Recognition of a DUF3224 domain-containing protein by a helical minibinder

A site built from β-strands and loops poses a mixed chemical problem. Its aromatic and aliphatic side chains favor burial, while its charges and exposed backbone groups need new partners if they are to give up water. A helical binder of 67 residues was set against such a site on a DUF3224 domain-containing protein from Betaproteobacteria. All structures and effects on binding here were a prediction model's guesses, presumably reasonable but never measured.

Target sequence, possibly one domain of the protein: MNLPKTIQCQFIAKSWAESPFHEMENAGALSRANIINTISGELVAEGILEYLLAYPNTQGTEVPFIGYERIIGSIGSLNGSFIIKHNGIFSPTAGVSGNIEIVSGSGTNDFSSIRGKGKITAQTGEHGGEYFLELEHVA

Starting binder: SLEESYEENLEKLFEQFLEEAEDIIEKYSDGEELEKELSRLIKKYVKRAERLKFIFSFFLGDEFFEQ

A model of the two together, with the target as the first chain:
């Protein structure tokens, strides 16, 4: 069975544990967050995610984040795991937006050759958001 | 749940605040300097709580926090 060309799925954050690890007066903060996601749709999985967040000094402005998420689950009858890299922002007006990218070589089992890029989006007031991935097929 | 996560994160912040406040009270005997250090600590933790609320508002909505 071959990997699909695209994956459209939803994530819901089950838990979010955040701790600042460095801050300076008038300089904002750096935080780590450990997040556990449930993923449903074309990908049915659990995600274990760690973010680094950079809070600017000005309250209520965009907060950039980066992170890695290990996804463990299935696409139809295909099973395995892979890692995605996150790079995005929390915007007070536009919600969450960013890029996600599969870490090449991170796949296991049926995902051993998985590669691709995509988007993370979420709207404010929702317990999660969407992942969209466009998978690459290597000849 | 995310509601439980928010409450747990707030409880952790409060516990950290109390530990730091206790250290300040033990270290400073001068009332004026004690008040300055506690005021600085309160300002620090207000900012920490505001950042936590900012992140959780994306998932829980502003209504959750307007109570």
């Amino acid at each position: 069975m071959n990997l699909p060309k695209t994956i459209q799925c939803q994530f819901i954050a089950k838990s979010w544990a955040e701790s600042p690890f460095h801050e300076m007066e008038n300089a904002g903060a750096l935080s780590r967050a450990n997040i556990i996601n449930t993923i449903s749709g074309e990908l049915v999985a659990e995600g274990i995610l760690e973010y680094l967040l950079a809070y600017p000094n000005t309250q209520g402005t965009e907060v950039p984040f980066i992170g890695y998420e290990r996804i463990i689950g299935s696409i139809g009858s295909l099973n395995g795991s892979f890692i995605i890299k996150h790079n995005g922002i929390f915007s007070p007006t536009a919600g969450v937006s960013g890029n996600i990218e599969i870490v090449s070589g991170s796949g296991t089992n049926d995902f051993s050759s998985i590669r691709g890029k995509g988007k993370i989006t979420a709207q404010t007031g929702e317990h999660g958001g969407e992942y969209f991935l466009e998978l690459e097929h290597v000849a | 749940s995310l509601e439980e996560s928010y409450e747990e994160n707030l409880e952790k912040l409060f516990e950290q605040f109390l530990e730091e406040a206790e250290d300040i009270i033990e270290k400073y005997s001068d009332g004026e300097e004690l008040e300055k250090e506690l005021s600085r600590l309160i300002k620090k933790y207000v900012k920490r709580a505001e950042r936590l609320k900012f992140i959780f508002s994306f998932f829980l909505g502003d209504e959750f926090f307007e109570q």

In the starting model, the binder's first helix hydrogen-bonded to the backbone of a target strand at Trp16 and Glu18. Its second helix presented Arg48 and Arg51 to target Glu23, and laid Phe54, Ile55, Phe56, Phe58 and Phe59 across the surface around target Trp16, Tyr55 and Phe90. Each mutant was made from, and compared with, the working design, meaning the best design up to that point.

(1) Predicted binding to the target, given F54Q, stayed level. On the binder's second helix, Phe54 had rested against target Gly60, Val63, Phe90 and Pro92. Glutamine gave up that packing and made a hydrogen bond to the backbone of target Thr61. The polar contact may have compensated for the lost nonpolar surface. The starting binder remained the working design.

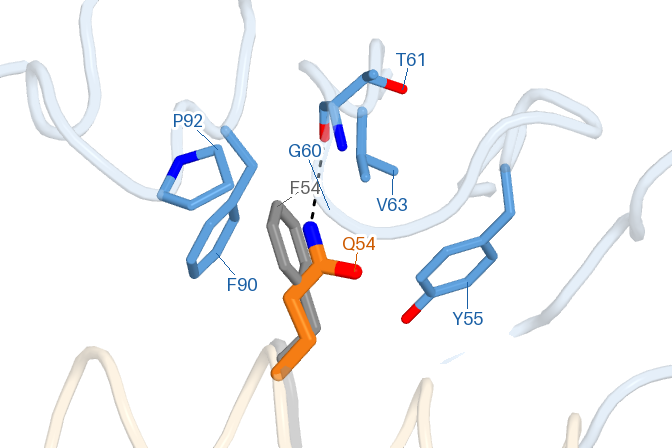
F54Q is shown with the old side chain in gray, the new one in orange, and target residues including Gly60, Thr61, Val63 and Phe90 in blue. Each close-up shows one of several predicted models, with close polar atoms joined by dashes; some don't hold up in repeat predictions, and the text doesn't count them.

(2) Predicted affinity for the N9D and F56I mutant stayed about the same. Asn9, on the binder's first helix, had hydrogen-bonded to the backbone of target Trp16 and Glu18; aspartate kept the latter bond and lay against target Ala17 and Glu18. Isoleucine at binder position 56 touched target Trp16, as phenylalanine had. Each replacement seemed to preserve enough of the old role, and neither was carried forward.

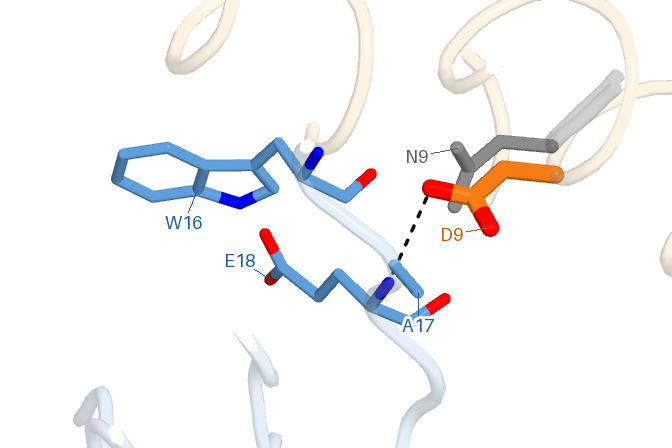
N9D is shown beside target Trp16, Ala17 and Glu18.

(3) I55V was worth a look, because it left modelled binding essentially unmoved. Valine, one carbon smaller than isoleucine and likewise β-branched, still reached target Trp16, Tyr55 and Phe90 from the second helix, which probably explained the tolerance. The working design kept isoleucine.

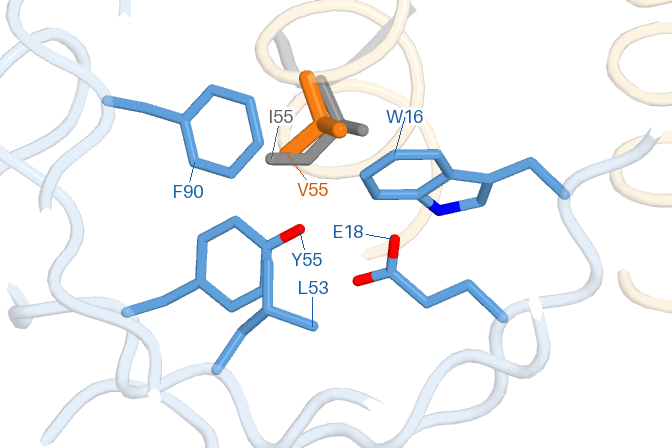
I55V is shown among target Trp16, Leu53, Tyr55 and Phe90.

(4) Computed binding, given S5W and R51V, dropped. On the first helix, tryptophan spread over target residues Ala13 to Trp16 and hydrogen-bonded to the backbone of Lys14, whereas serine had bonded to that of Trp16. On the second helix, valine touched target Pro20 and Tyr55 but could not replace the arginine's salt bridge to target Glu23. Loss of that ion pair was a plausible cause, although the edits were not separated. Both were discarded.

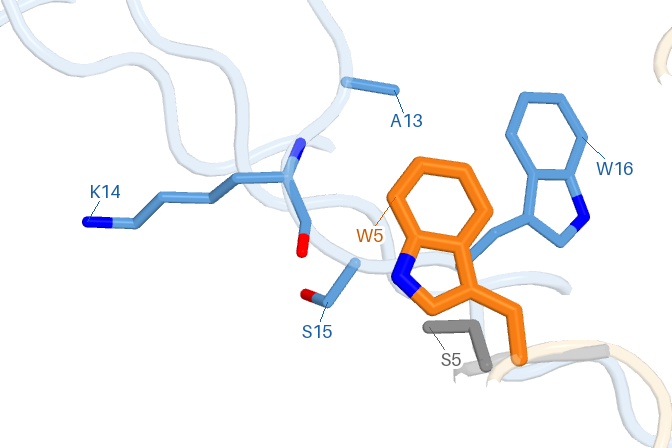
S5W is shown along target Ala13, Lys14, Ser15 and Trp16.

(5) Predicted affinity for the E50Q mutant was little changed. Glu50, on the binder's second helix, had hydrogen-bonded to Gln59 in a target loop, and the neutral amide simply leaned against that residue. Neither the charge nor the bond appeared to count for much, and the edit was not adopted.

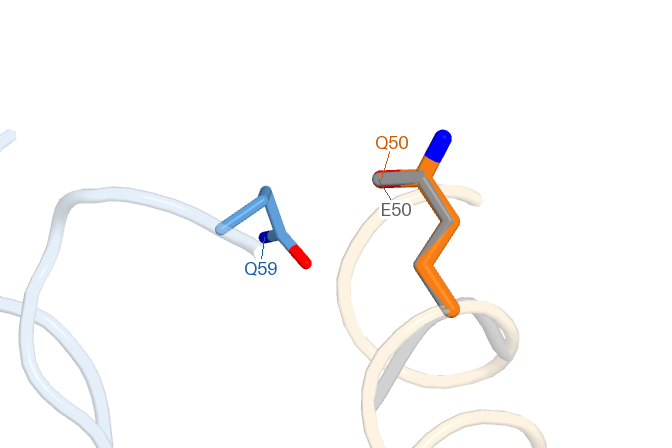
E50Q is shown next to target Gln59.

(6) The pairing of K47R and F54Y merited a look, because it improved predicted binding. Lys47, on the binder's second helix, had only grazed target Asn57 and Gln59, whereas arginine hydrogen-bonded to the Asn57 backbone. Tyrosine at position 54 kept the ring's packing against target Gly60 and Val63, though not Phe90 and Pro92, and added hydrogen bonds to the backbone of target Gly60 and Thr61. Binder Ile55 also gained contact with target Val63. A phenol may have suited this loop by offering both a nonpolar face and a polar tip, but this mutant alone could not apportion the credit. Both edits entered the working design.

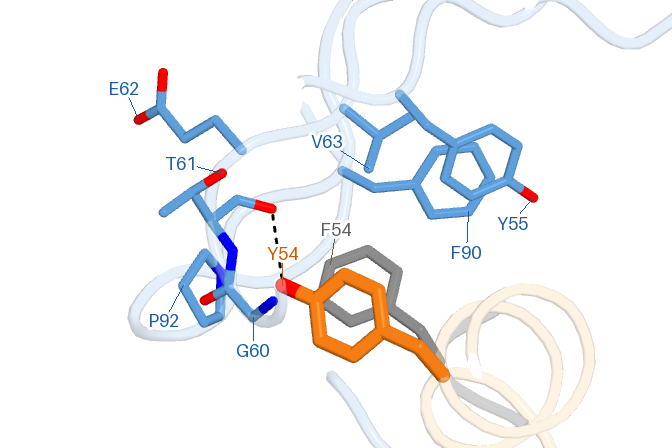
F54Y is shown with target Gly60, Thr61, Val63, Phe90 and Pro92.

(7) Modelled binding, given L13I and R47K, held level. Position 13, on the binder's first helix, made no lasting contact with the target as either residue. The return to lysine removed the hydrogen bond to the backbone of target Asn57 at no evident cost, which suggested that binder Tyr54 had supplied most of the preceding gain. The working design retained Leu13 and Arg47.

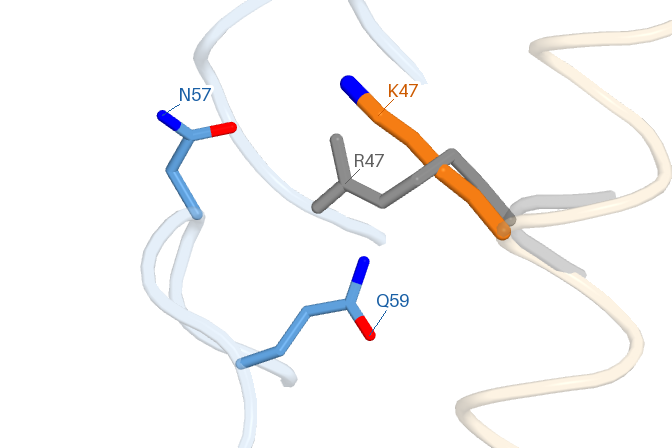
R47K is shown near target Asn57 and Gln59.

(8) Predicted affinity for the F56A mutant went down. Alanine on the second helix still touched target Trp16, and binder Tyr6 and Leu52 now met that ring too. However, binder Ile55 lost contact with target Leu53 and Val63, and binder Phe58 with target Ser91. Since isoleucine had been tolerated in mutant 2, position 56 seemed to need nonpolar bulk, not necessarily aromatic, to keep its neighbors seated. Phenylalanine was retained.

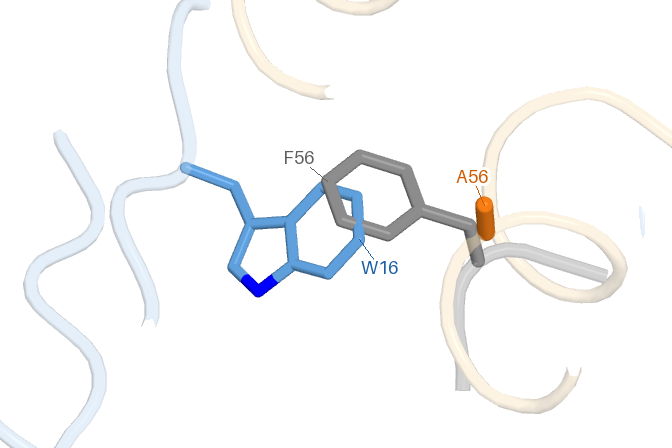
F56A is shown against target Trp16.

(9) R51W with S57T deserved attention, because the pair impaired computed binding. Tryptophan on the second helix lay against target Tyr55, Pro56 and Gln59, but the arginine's salt bridge to target Glu23 was gone, even if binder Lys44 now formed one. Binder position 57 only brushed the target as either serine or threonine. Both mutants lacking Arg51 had thus fared worse, which pointed to its ion pair, although each carried a second edit. Neither edit was kept.

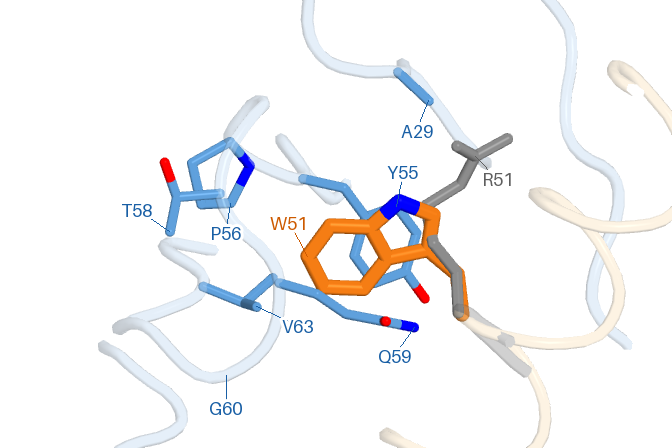
R51W is shown with target Ala29, Tyr55, Pro56 and Gln59.

(10) Binding, given E50G, was predicted to stay level. Glycine removed the second-helix side chain that had rested on target Gln59. Elsewhere, binder Arg47 gained a salt bridge to target Glu23 and binder Lys12 a hydrogen bond to target Ser19, while binder Ile55 and Phe58 lost some packing. As in mutant 5, the glutamate appeared dispensable, but the working design was left as it stood.

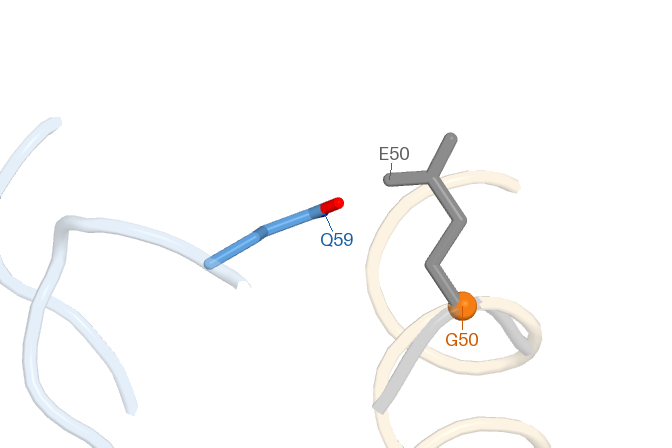
E50G is shown beside target Gln59.

(11) Predicted affinity for the L2F and F58W mutant went down sharply. Phenylalanine at the start of the first helix kept contact with target Ala13 and Ser15 and exchanged His127 for Trp16. Tryptophan at position 58 preserved the main-chain hydrogen bond to target Gly125 and the packing on Phe90 and Gly95, but moved from Ser91 and Pro92 to Val96 and Thr124. Meanwhile, binder Tyr54 lost its bond to target Gly60, and binder Ile55 parted from target Leu53 and Val63. The larger ring may have displaced the second helix, though its effect was not isolated. Both edits were discarded.

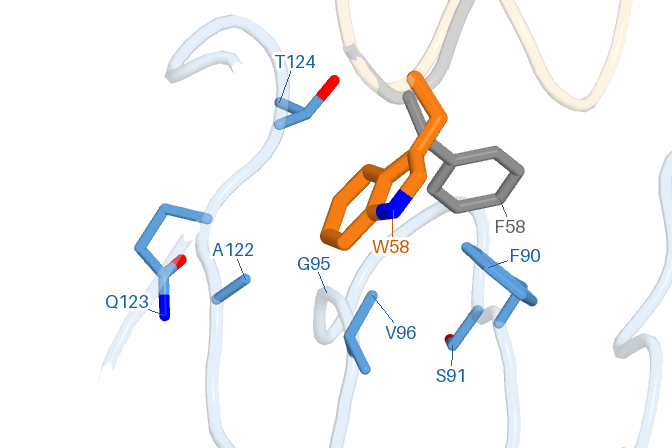
F58W is shown among target Phe90, Gly95, Val96 and Thr124.

(12) N9T with F59A was worth examining, because it severely impaired modelled binding. Threonine scarcely reached target Trp16 and Glu18, whose backbone the asparagine had hydrogen-bonded. Phe59, at the end of the binder's second helix, had nestled against target Trp16, Phe90 and His127; alanine offered only a main-chain hydrogen bond to His127. A polar attachment and an aromatic one had been removed together, and either loss could have dominated. The working design kept both original residues.

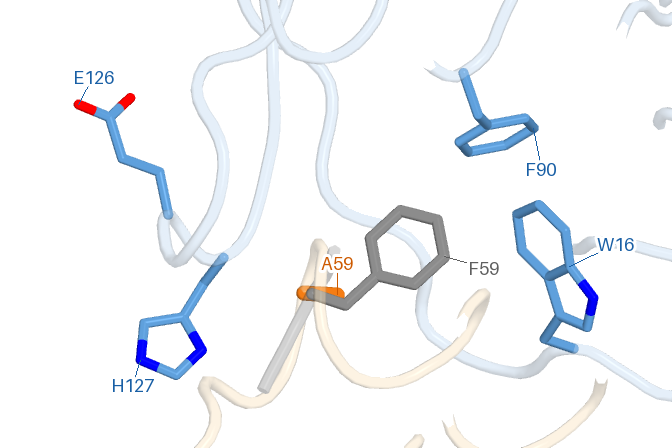
F59A is shown with target Trp16, Phe90, Glu126 and His127.

(13) Expected binding, given L2Y and Y54T, fell. Tyrosine at binder position 2 lay against target Ile12, Ala13, His127 and Gly128 and hydrogen-bonded to the Ala13 backbone. Threonine at position 54 made no persistent contact, forfeiting both the packing and the bonds to target Gly60 and Thr61. It was probably too short to reach the loop that phenylalanine, glutamine and tyrosine had all engaged, although a cost from L2Y could not be excluded. Neither edit was adopted.

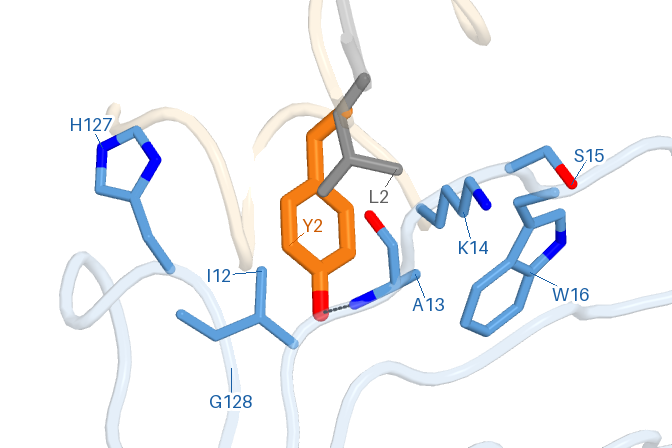
L2Y is shown near target Ile12, Ala13, His127 and Gly128.

(14) Predicted affinity for the L60A mutant remained about the same. Leu60, in the loop after the binder's second helix, had rested on target His127, whereas alanine merely skimmed target Gly125 and Glu126. Binder Phe59 gained contact with target Phe11 and Gly128 as binder Leu2 lost its packing, and these changes may have offset one another. Leucine was retained.

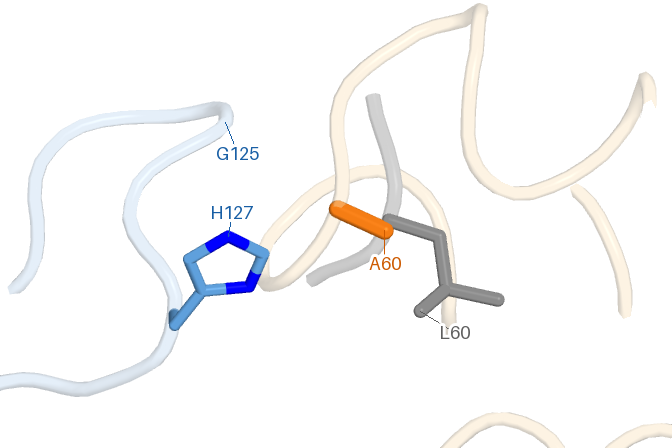
L60A is shown beside target Gly125 and His127.

(15) D62E was of interest because it did not appreciably move predicted binding. Neither acid, on the binder's third helix, made sustained contact with the target, so an extra methylene with the same charge presumably had little to affect. The edit was not carried forward.

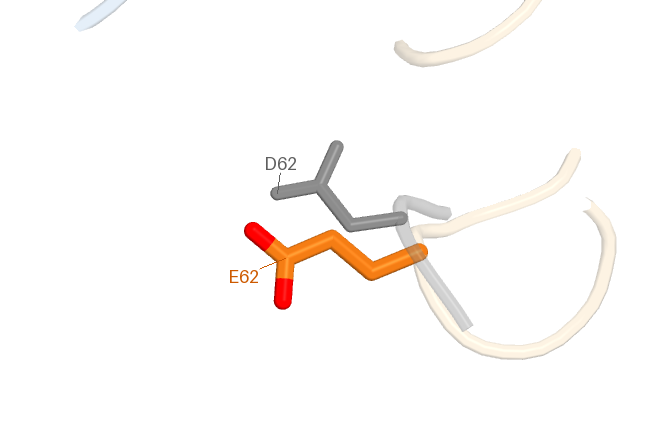
D62E is shown with no target residue close enough to be drawn.

(16) Computed binding, given K44R, stayed level. Both side chains lay against target Glu23 from the second helix. Arginine conserved the positive charge and added no new interaction, and the working design kept lysine.

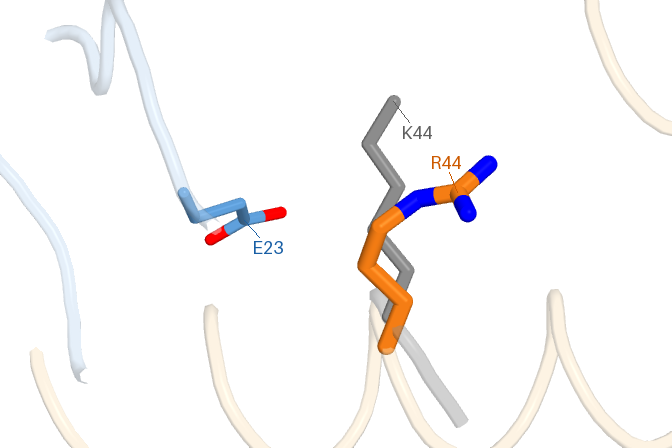
K44R is shown next to target Glu23.

(17) Predicted affinity for the G61P mutant went up. In the loop after the second helix, proline made only glancing contact with target Gly125, as glycine had, so its own contacts did not explain the gain. Elsewhere, binder Ser1 formed a main-chain hydrogen bond with target Lys14, and binder Phe58 and Phe59 reached target Val96 and Phe11, respectively, while binder Leu2 lost its packing. Proline restricts the backbone far more than glycine, and may have steadied the nearby aromatic residues. The edit was adopted.

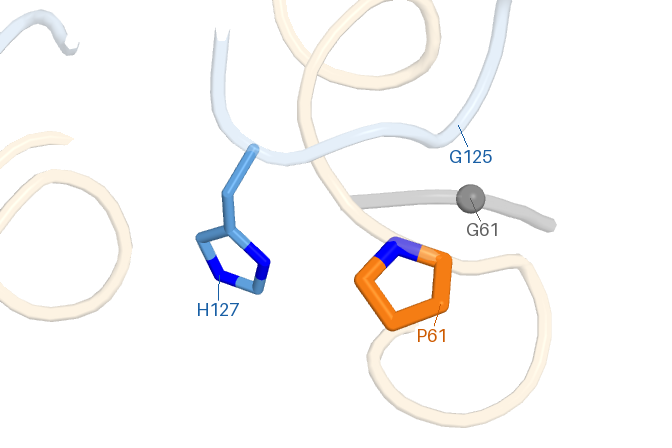
G61P is shown near target Gly125 and His127.

The best design overall carried K47R, F54Y and G61P. It was predicted to bind far better than the starting binder, and its interface was modelled with confidence.

Final binder: SLEESYEENLEKLFEQFLEEAEDIIEKYSDGEELEKELSRLIKKYVRRAERLKYIFSFFLPDEFFEQ

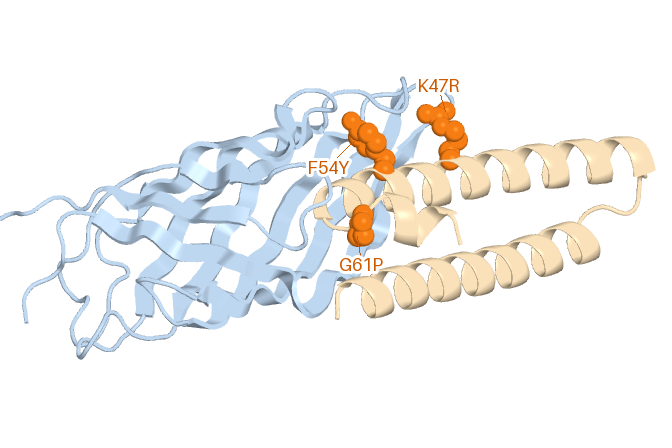
The final complex is shown with the target in pale blue, the binder in pale orange, and the side chains changed by K47R, F54Y and G61P as orange spheres.

The predictions favored a binder that covered the target's Trp16, Tyr55 and Phe90 with a closely fitted nonpolar cluster: isoleucine or valine at binder position 55, a bulky hydrophobic residue at 56, and phenylalanines at 58 and 59. Beside this cluster, they favored tyrosine at 54, bonding to the target backbone at Gly60 and Thr61, and proline at 61 in the following loop. The best design also kept Arg48 and Arg51 paired with target Glu23, and Ser5 and Asn9 bonded to the target strand bearing Trp16 and Glu18. Binder positions 13, 44, 47, 50, 60 and 62 tolerated the replacements tried.

The predictions argued against alanine at binder position 56. With less certainty, since these edits came in pairs, they also disfavored an uncharged residue at 51, a short one at 54, tryptophan at 58, and the combination of threonine at 9 with alanine at 59. Large aromatics at 2 or 5 made new contacts but appeared only in mutants predicted to bind less well. On the whole, the models favored side chains that filled the nonpolar surface without crowding it, with polar groups placed to meet the target's backbone and Glu23.